Varying a nanobody against a Heimdallarchaeum NIPSNAP protein

The target is a NIPSNAP domain-containing protein from Heimdallarchaeum, possibly just one domain of it.

Target sequence: MSKKPGIYYIVMFDWPEEVSSELSKKVREFHELVEKALWIREIVAASGGIGIGATSIWLFWLQDYTDLNKLLRSEEEISKFYHEWTKEMQNVETMVREEVIFV

Starting nanobody, numbered sequentially along the chain: QVQLQESGGGLVQAGGSLRLSCAASGSGFRFLIMGWYRQAPGKQRELVAAISINGGTYYANSVKGRFTISRDNAANTVYLQMNSLKPEDTAVYYCNVLADSDARGLKEYWGQGTQVTVSS

The two are predicted to dock like this:
Amino acid sequence: MSKKPGIYYIVMFDWPEEVSSELSKKVREFHELVEKALWIREIVAASGGIGIGATSIWLFWLQDYTDLNKLLRSEEEISKFYHEWTKEMQNVETMVREEVIFV
Amino acid sequence: QVQLQESGGGLVQAGGSLRLSCAASGSGFRFLIMGWYRQAPGKQRELVAAISINGGTYYANSVKGRFTISRDNAANTVYLQMNSLKPEDTAVYYCNVLADSDARGLKEYWGQGTQVTVSS
């Protein structure tokens, strides 16, 4: 069964220079919430490497902008953790890309 | 440049209704998510309601069943119908949009705010 084309919400960021155990725990909890959310198709989290830009990327594969609204603009636990996470990170940049379908 | 024009605030007695409007404009922008936040004196700004370009909605628990958000995608205008108003709904209401453009990427924009006052 194929899924409809979705969107990619991309968060690029740097970790703060000092990472407390509390911050590390919050980020793991957020990642667990994201992985359990049925309305998030997939998360890809990557860090490090060589290249231009921020050292870390989280990519959220979502169905459409209604799901982005749910991540960013709700009172659900996942939305609250999202805002706490981005508040703690440095040099946060976000972008959206729409999935390309080749026919 | 994104411009947001808000209207519809004012003074109303408890149990009454108001309808807020916010028209968004800006060449080359798509207004992906539009909505309303509010801020009462001495409190933090809080989300009231939001609606995506795809029509999906979210409401704060405090306003569910009383407020309705809708949008006209052709006019890039979001509306908030506020029914059964209570004194605790008194706040400055801010239009908020998440907009995308080639030149600026994905950015958040805020209106100037409109006062809603609900008297007993």
């Amino acid at each position: 069964m194929s899924k409809k084309p979705g969107i990619y919400y991309i968060v690029m960021f740097d970790w703060p220079e000092e990472v407390s155990s509390e911050l590390s725990k919050k980020v793991r909890e957020f990642h667990e919430l994201v992985e359990k959310a049925l309305w998030i198709r997939e998360i890809v989290a990557a860090s490090g490497g060589i290249g231009i830009g921020a050292t870390s990327i989280w990519l959220f594969w979502l169905q459409d902008y209604t799901d982005l609204n749910k991540l960013l603009r709700s009172e659900e636990e996942i939305s609250k953790f999202y805002h706490e996470w981005t508040k703690e990170m440095q040099n946060v940049e976000t972008m959206v890309r729409e999935e390309v379908i080749f026919v | 440049q994104v411009q947001l024009q808000e209207s519809g605030g004012g003074l109303v007695q408890a149990g009454g209704s108001l309808r807020l409007s916010c028209a968004a404009s800006g060449s080359g922008f798509r207004f992906l998510i539009m909505g309303w936040y509010r801020q009462a004196p001495g409190k933090q700004r809080e989300l009231v309601a939001a609606i995506s370009i795809n029509g999906g909605t979210y409401y704060a628990n405090s306003v569910k069943g009383r407020f309705t958000i809708s949008r006209d995608n052709a006019a890039n205008t979001v509306y908030l119908q506020m029914n059964s108003l209570k004194p605790e709904d008194t706040a400055v209401y801010y239009c908020n949009v998440l907009a995308d453009s080639d030149a600026r990427g994905l950015k958040e924009y805020w209106g100037q705010g409109t006062q809603v006052t609900v008297s007993s």

All structures and binding effects described here are predicted by computation, and none has been measured.

The first variant is I53S+L98F. The binder's Ile53, in CDR2, rests against the target's Tyr65, while its Leu98, in CDR3, only grazes the target's Leu72 and Arg73. Under I53S+L98F, predicted affinity falls steeply, and the starting design remains the incumbent. The complex cannot be placed reliably, so there are no new contacts to read. Serine may cover the tyrosine poorly, or phenylalanine may crowd its neighbours, but the pair does not tell us which.

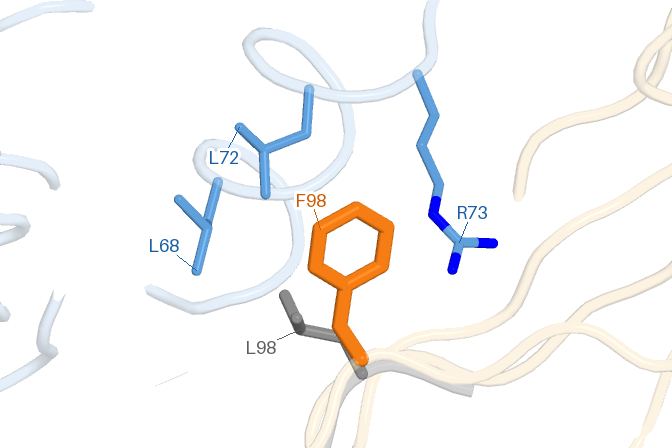
L98F beside the target's Leu68, Leu72 and Arg73, with the old side chain gray, the new one orange and target residues blue. Each close-up shows one of several predicted models, with close polar atoms joined by dashes; the text goes by what most predictions agree on, which may be fewer bonds.

Next is I33M, in CDR1, where the isoleucine lies against the target's helical Leu68 and Asn69. Binding after I33M is predicted to be much weaker, and the incumbent stays. No trustworthy arrangement of the two chains emerges. Methionine is also hydrophobic, so I suspect that shape matters here, with a compact, branched side chain fitting the helix better than a long, flexible one.

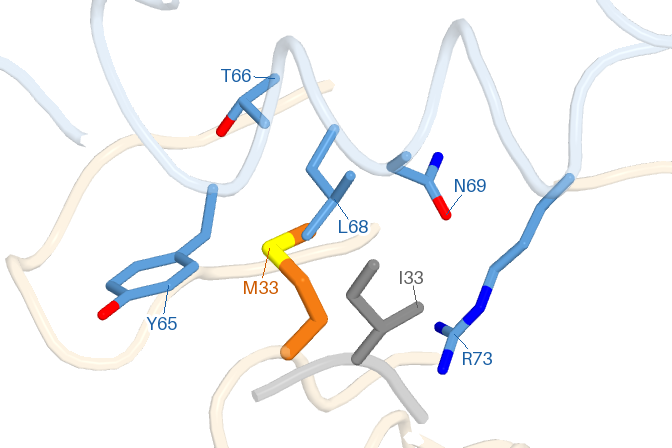
I33M with the target's Tyr65, Thr66, Leu68, Asn69 and Arg73.

L32M+I51F alters a CDR1 leucine that contacts the target's Tyr65 and a CDR2 isoleucine that just brushes the target's Asn69. The binder bearing L32M+I51F is expected to engage the target far less tightly than the incumbent does, and it is dropped. Its binding mode is unresolved. Position 51 usually faces into a nanobody's core, where a ring could distort CDR2, although the methionine could equally be responsible.

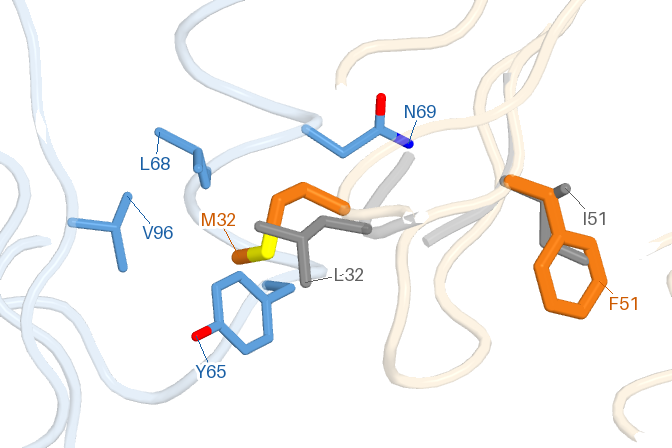
L32M+I51F laid onto the earlier design's pose, with the target's Tyr65, Leu68, Asn69 and Val96.

T57S removes a methyl group from a CDR2 residue that has only glancing contact with the target's Asn69. For predicted binding, T57S is strongly beneficial, and this variant becomes the incumbent. Ser57 itself is still marginal to the interface, but its neighbours gain: the backbone of Gly56 hydrogen-bonds to the target's Asn69, and Tyr58 settles against the target's Asn69 and Lys70. Losing the branch probably lets this stretch of the binder sit more closely along the helix.

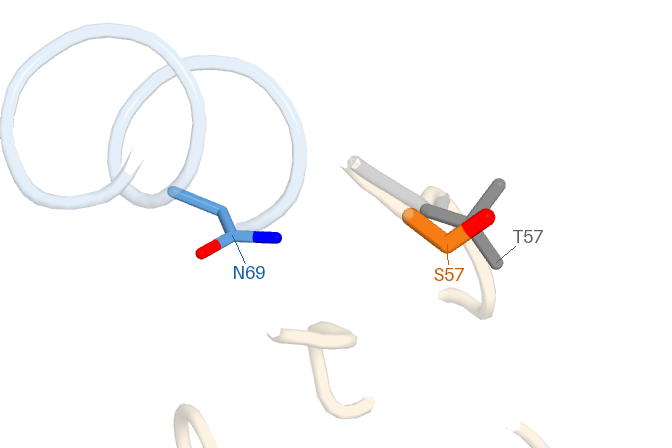
T57S next to the target's Asn69.

On that background, I53F+S57G replaces the isoleucine touching the target's Tyr65 and the new serine near the target's Asn69. Under I53F+S57G, modelled affinity moves downward, so Ile53 and Ser57 stay. Phe53 finds no consistent partner, Gly57 remains peripheral, and the binder's Ser52 adds a contact with the target's Thr66. Losing the Tyr65 contact is a plausible cost, though glycine may also loosen the loop.

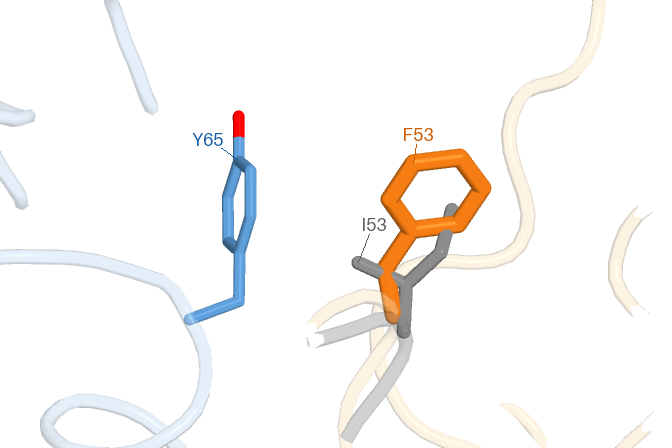
I53F and the target's Tyr65.

N96D+L106F makes both its changes in CDR3. The binder's Asn96 hydrogen-bonds to the target's Arg73, and its Leu106 lies against the target's strand residues Tyr9, Met95 and Val96. Binding after N96D+L106F is computed to be stronger, and both changes enter the incumbent. Asp96 forms a salt bridge with Arg73, while Phe106 keeps the leucine's partners and also reaches the target's Leu68 and Leu72. The binder's Leu98 closes against Arg73, and its Tyr58 loses touch with the target's Thr66. An acid suits the arginine and a larger ring suits the hydrophobic patch, so either change, or both, could account for the gain.

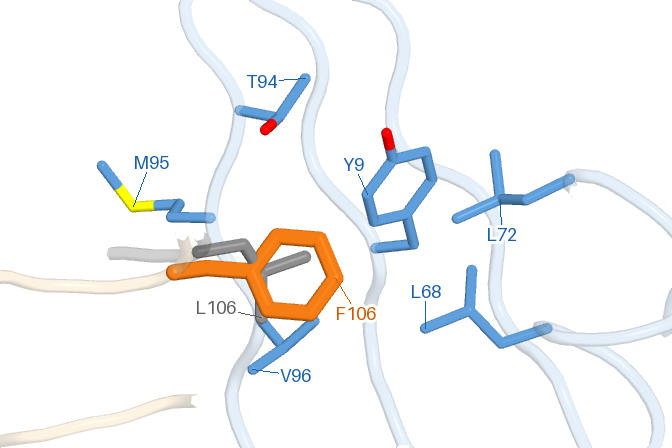
L106F among the target's Tyr9, Leu68, Leu72, Thr94, Met95 and Val96.

I51Q puts a polar amide in place of the isoleucine that skims the target's Asn69. The binder bearing I51Q is predicted to hold the target less tightly than the incumbent does, and it is set aside. Gln51 makes the same faint contact, so the interface offers no explanation. My inference is that isoleucine supports CDR2 from within, which would also fit the earlier variant containing Phe51.

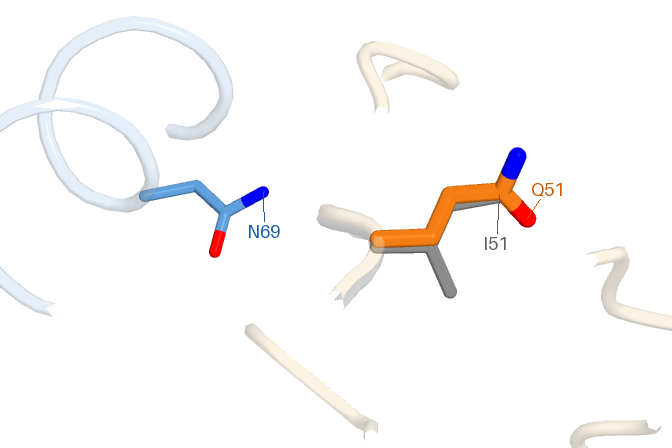
I51Q near the target's Asn69.

N54R changes a CDR2 asparagine that nestles against the target's Asp64 and Tyr65 and hydrogen-bonds to the Tyr65 backbone. For modelled binding, N54R is severely detrimental, and Asn54 is retained. The prediction yields no dependable complex. Although arginine could in principle pair with Asp64, it is probably too long to reproduce the close backbone hydrogen bond of the short amide.

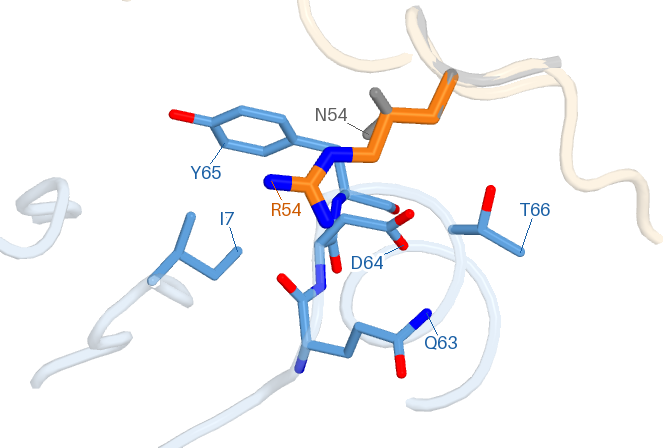
N54R laid onto the earlier design's pose, with the target's Ile7, Gln63, Asp64, Tyr65 and Thr66.

R30P+L32F falls in CDR1, where Arg30 forms a salt bridge with the target's Glu98 and Leu32 leans on the target's Tyr65. Under R30P+L32F, expected affinity drops sharply, leaving the incumbent in place. The binder's position on the target becomes uncertain. Proline cannot make the salt bridge and restricts the backbone, while phenylalanine needs more room than leucine. Any of these could contribute.

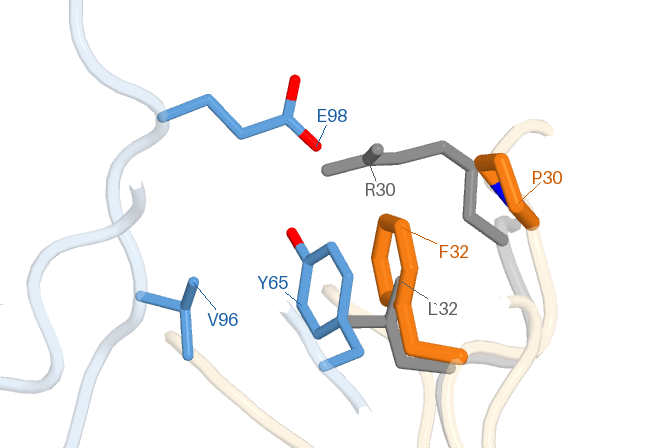
R30P+L32F with the target's Tyr65, Val96 and Glu98.

I51S puts a small polar residue where isoleucine makes its slight contact with the target's Asn69. Binding after I51S is predicted to be far weaker, and Ile51 stays. There is no credible pose to inspect. Glutamine and serine have each fared poorly on their own, as has phenylalanine in a pair, which suggests that the fold needs a hydrophobic side chain of about isoleucine's size here.

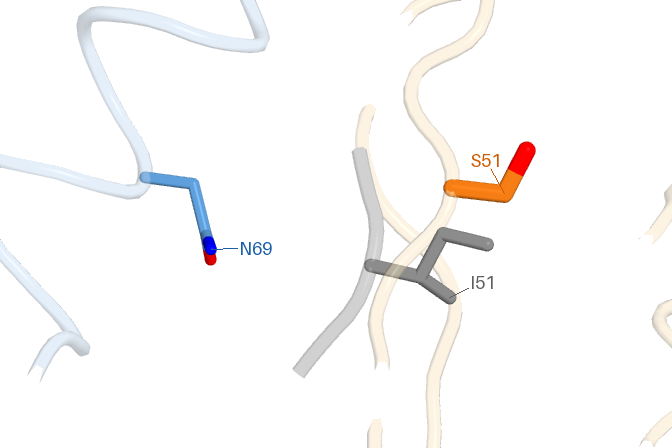
I51S beside the target's Asn69.

Y58T shortens a CDR2 side chain that, in the incumbent, spreads over the target's Asn69, Lys70 and Ser74. The binder bearing Y58T is modelled as engaging the target more tightly, and it takes over as incumbent. Thr58 gives up Asn69, keeps Lys70 and Ser74, and forms a hydrogen bond to the backbone of the target's Arg73. A short hydroxyl-bearing residue seems better matched to the end of this helix, where backbone groups are typically available, than a bulky ring.

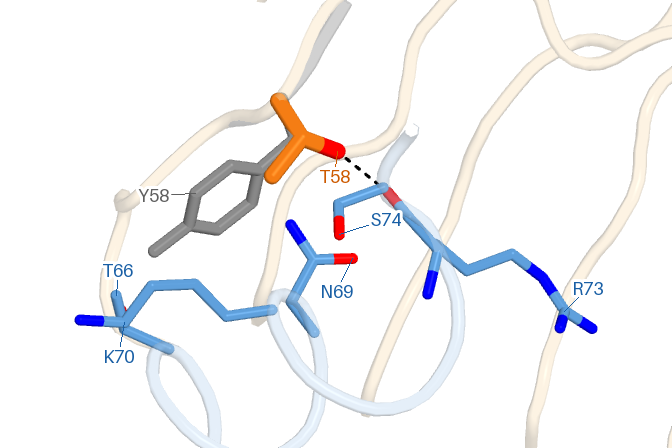
Y58T with the target's Thr66, Asn69, Lys70, Arg73 and Ser74.

S52G strips the side chain from a CDR2 serine that touches the target's Tyr65 and hydrogen-bonds to both the backbone and the side chain of the target's Thr66. For computed binding, S52G is detrimental, and the incumbent is unchanged. Gly52 merely grazes Tyr65 and Asn69 of the target. Elsewhere, the binder's Ala60 meets the target's Glu75, but its framework Tyr37 loses a hydrogen bond to Arg73 and its Phe106 leaves Leu68. The serine hydroxyl apparently anchors CDR2, and without it the whole binder may shift.

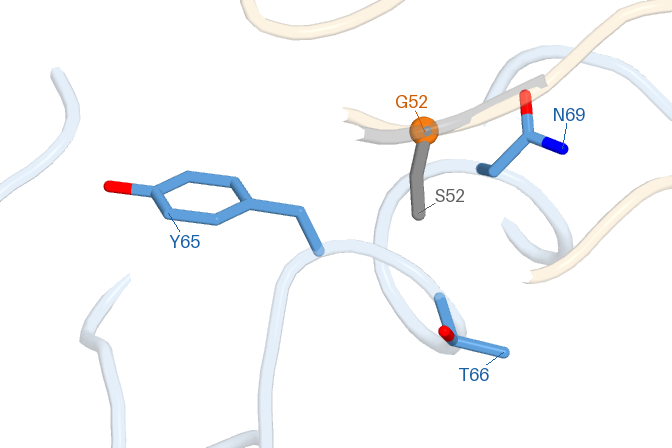
S52G with the target's Tyr65, Thr66 and Asn69.

S52T+N54D alters the binder's hydrogen-bonding partners for the target's Thr66 and Tyr65, respectively. Under S52T+N54D, predicted affinity moves far downward, and neither change is kept. No convincing docking is found. Threonine adds a methyl in what may be a tight space, while aspartate loses the amide donor and brings negative charge near the target's Asp64. Both are conservative substitutions, and their effects cannot be separated.

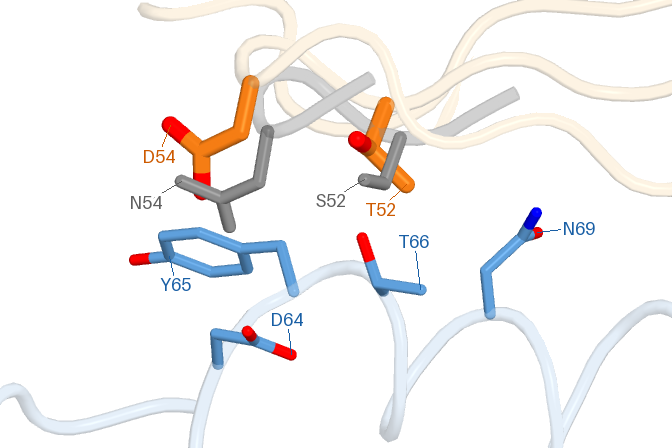
S52T+N54D with the target's Asp64, Tyr65, Thr66 and Asn69.

F106A removes the CDR3 ring, which in the current incumbent contacts the target's Tyr9, Leu68, Leu72 and Val96. Binding after F106A is expected to be weaker, so Phe106 stays. Alanine only just reaches the target's Thr94 and Val96, and the target's Arg73 loses both its hydrogen bond with the binder's Tyr37 and its contact with the binder's Leu98. This argues for hydrophobic bulk at 106, though it does not show how much of the earlier gain came from replacing leucine.

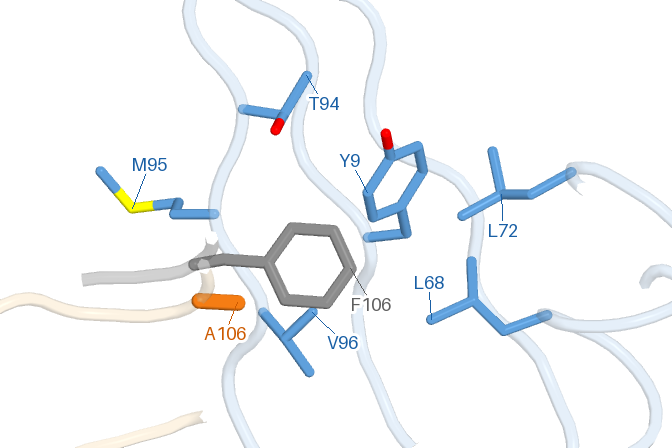
F106A among the target's Tyr9, Leu68, Leu72, Thr94, Met95 and Val96.

G55Y+G56N gives side chains to adjacent CDR2 glycines. Gly55 lightly touches the target's Thr66, and the Gly56 backbone hydrogen-bonds to the target's Thr66 and Asn69. The binder bearing G55Y+G56N is predicted to engage less tightly than the incumbent, which is retained. Tyr55 makes no lasting contact. Asn56 bonds to Asn69 through both backbone and side chain, but now only rests against Thr66. The binder's Ser52 gains contact with Asn69 while losing its hydrogen bonds to Thr66, and the bond from its Tyr37 to the target's Arg73 also goes. The glycines probably allow the turn that holds Ser52 in position.

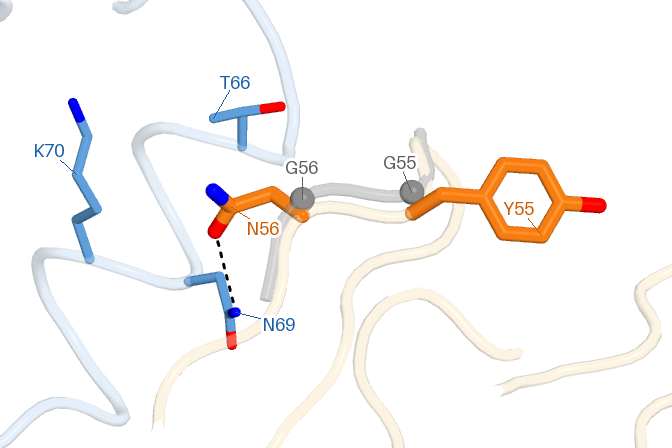
G55Y+G56N with the target's Thr66, Asn69 and Lys70.

S52H places an imidazole where the serine meets the target's Tyr65 and hydrogen-bonds to its Thr66. For predicted binding, S52H is highly detrimental, and Ser52 remains. The complex is too uncertain to interpret. Taken with the glycine and threonine variants, this suggests a site that needs a hydroxyl and has little room for anything more.

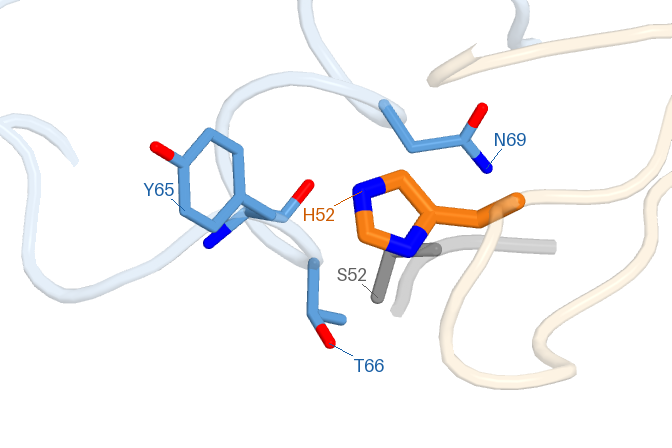
S52H with the target's Tyr65, Thr66 and Asn69.

The best design overall is therefore the incumbent carrying T57S+Y58T+N96D+L106F. It is predicted to bind far better than the start, and its interface is modelled with confidence.

Final sequence: QVQLQESGGGLVQAGGSLRLSCAASGSGFRFLIMGWYRQAPGKQRELVAAISINGGSTYANSVKGRFTISRDNAANTVYLQMNSLKPEDTAVYYCDVLADSDARGFKEYWGQGTQVTVSS

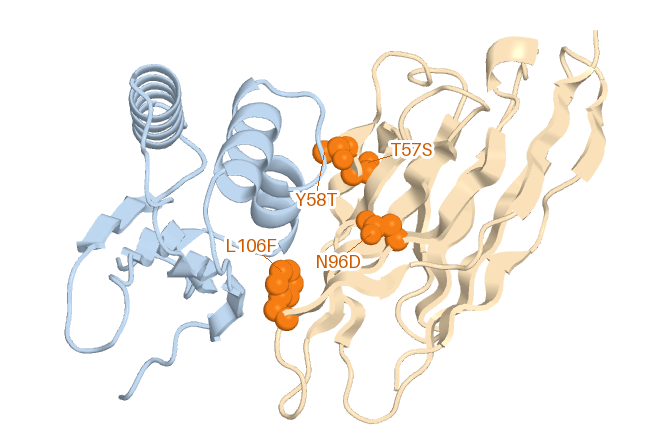
The final complex, with the target pale blue, the binder pale orange and the side chains that differ from the start as orange spheres.

The predictions favor a binder that closely follows the target from Asp64 to Glu75. At the start of that stretch, they favor the binder's small polar Ser52 and Asn54 for hydrogen bonds to Thr66 and Tyr65, with glycines at 55 and 56. The aliphatic Leu32 and Ile53 cover the target's Tyr65, Ile33 fits against Leu68 and Asn69, and Ile51 probably braces the loop. Further along, short hydroxyl residues are preferred, serine at 57 and threonine at 58.

The target's Arg73 is enclosed by the binder's acidic Asp96 and Glu108, together with Tyr37, Leu47, Ala50 and Leu98. The patch formed by the target's Tyr9, Leu68, Leu72 and Val96 suits a large hydrophobic residue such as Phe106. At the edges, the final design retains Arg30 against the target's Glu98 and Asn61 against its Glu75. The predictions disfavor polar residues at binder position 51, removing or enlarging the side chain at 52, methionine at 33, arginine at 54 and alanine at 106. Substitutions at 30, 32, 53, 55, 56 and 98 also warrant caution, although they were tried only in pairs.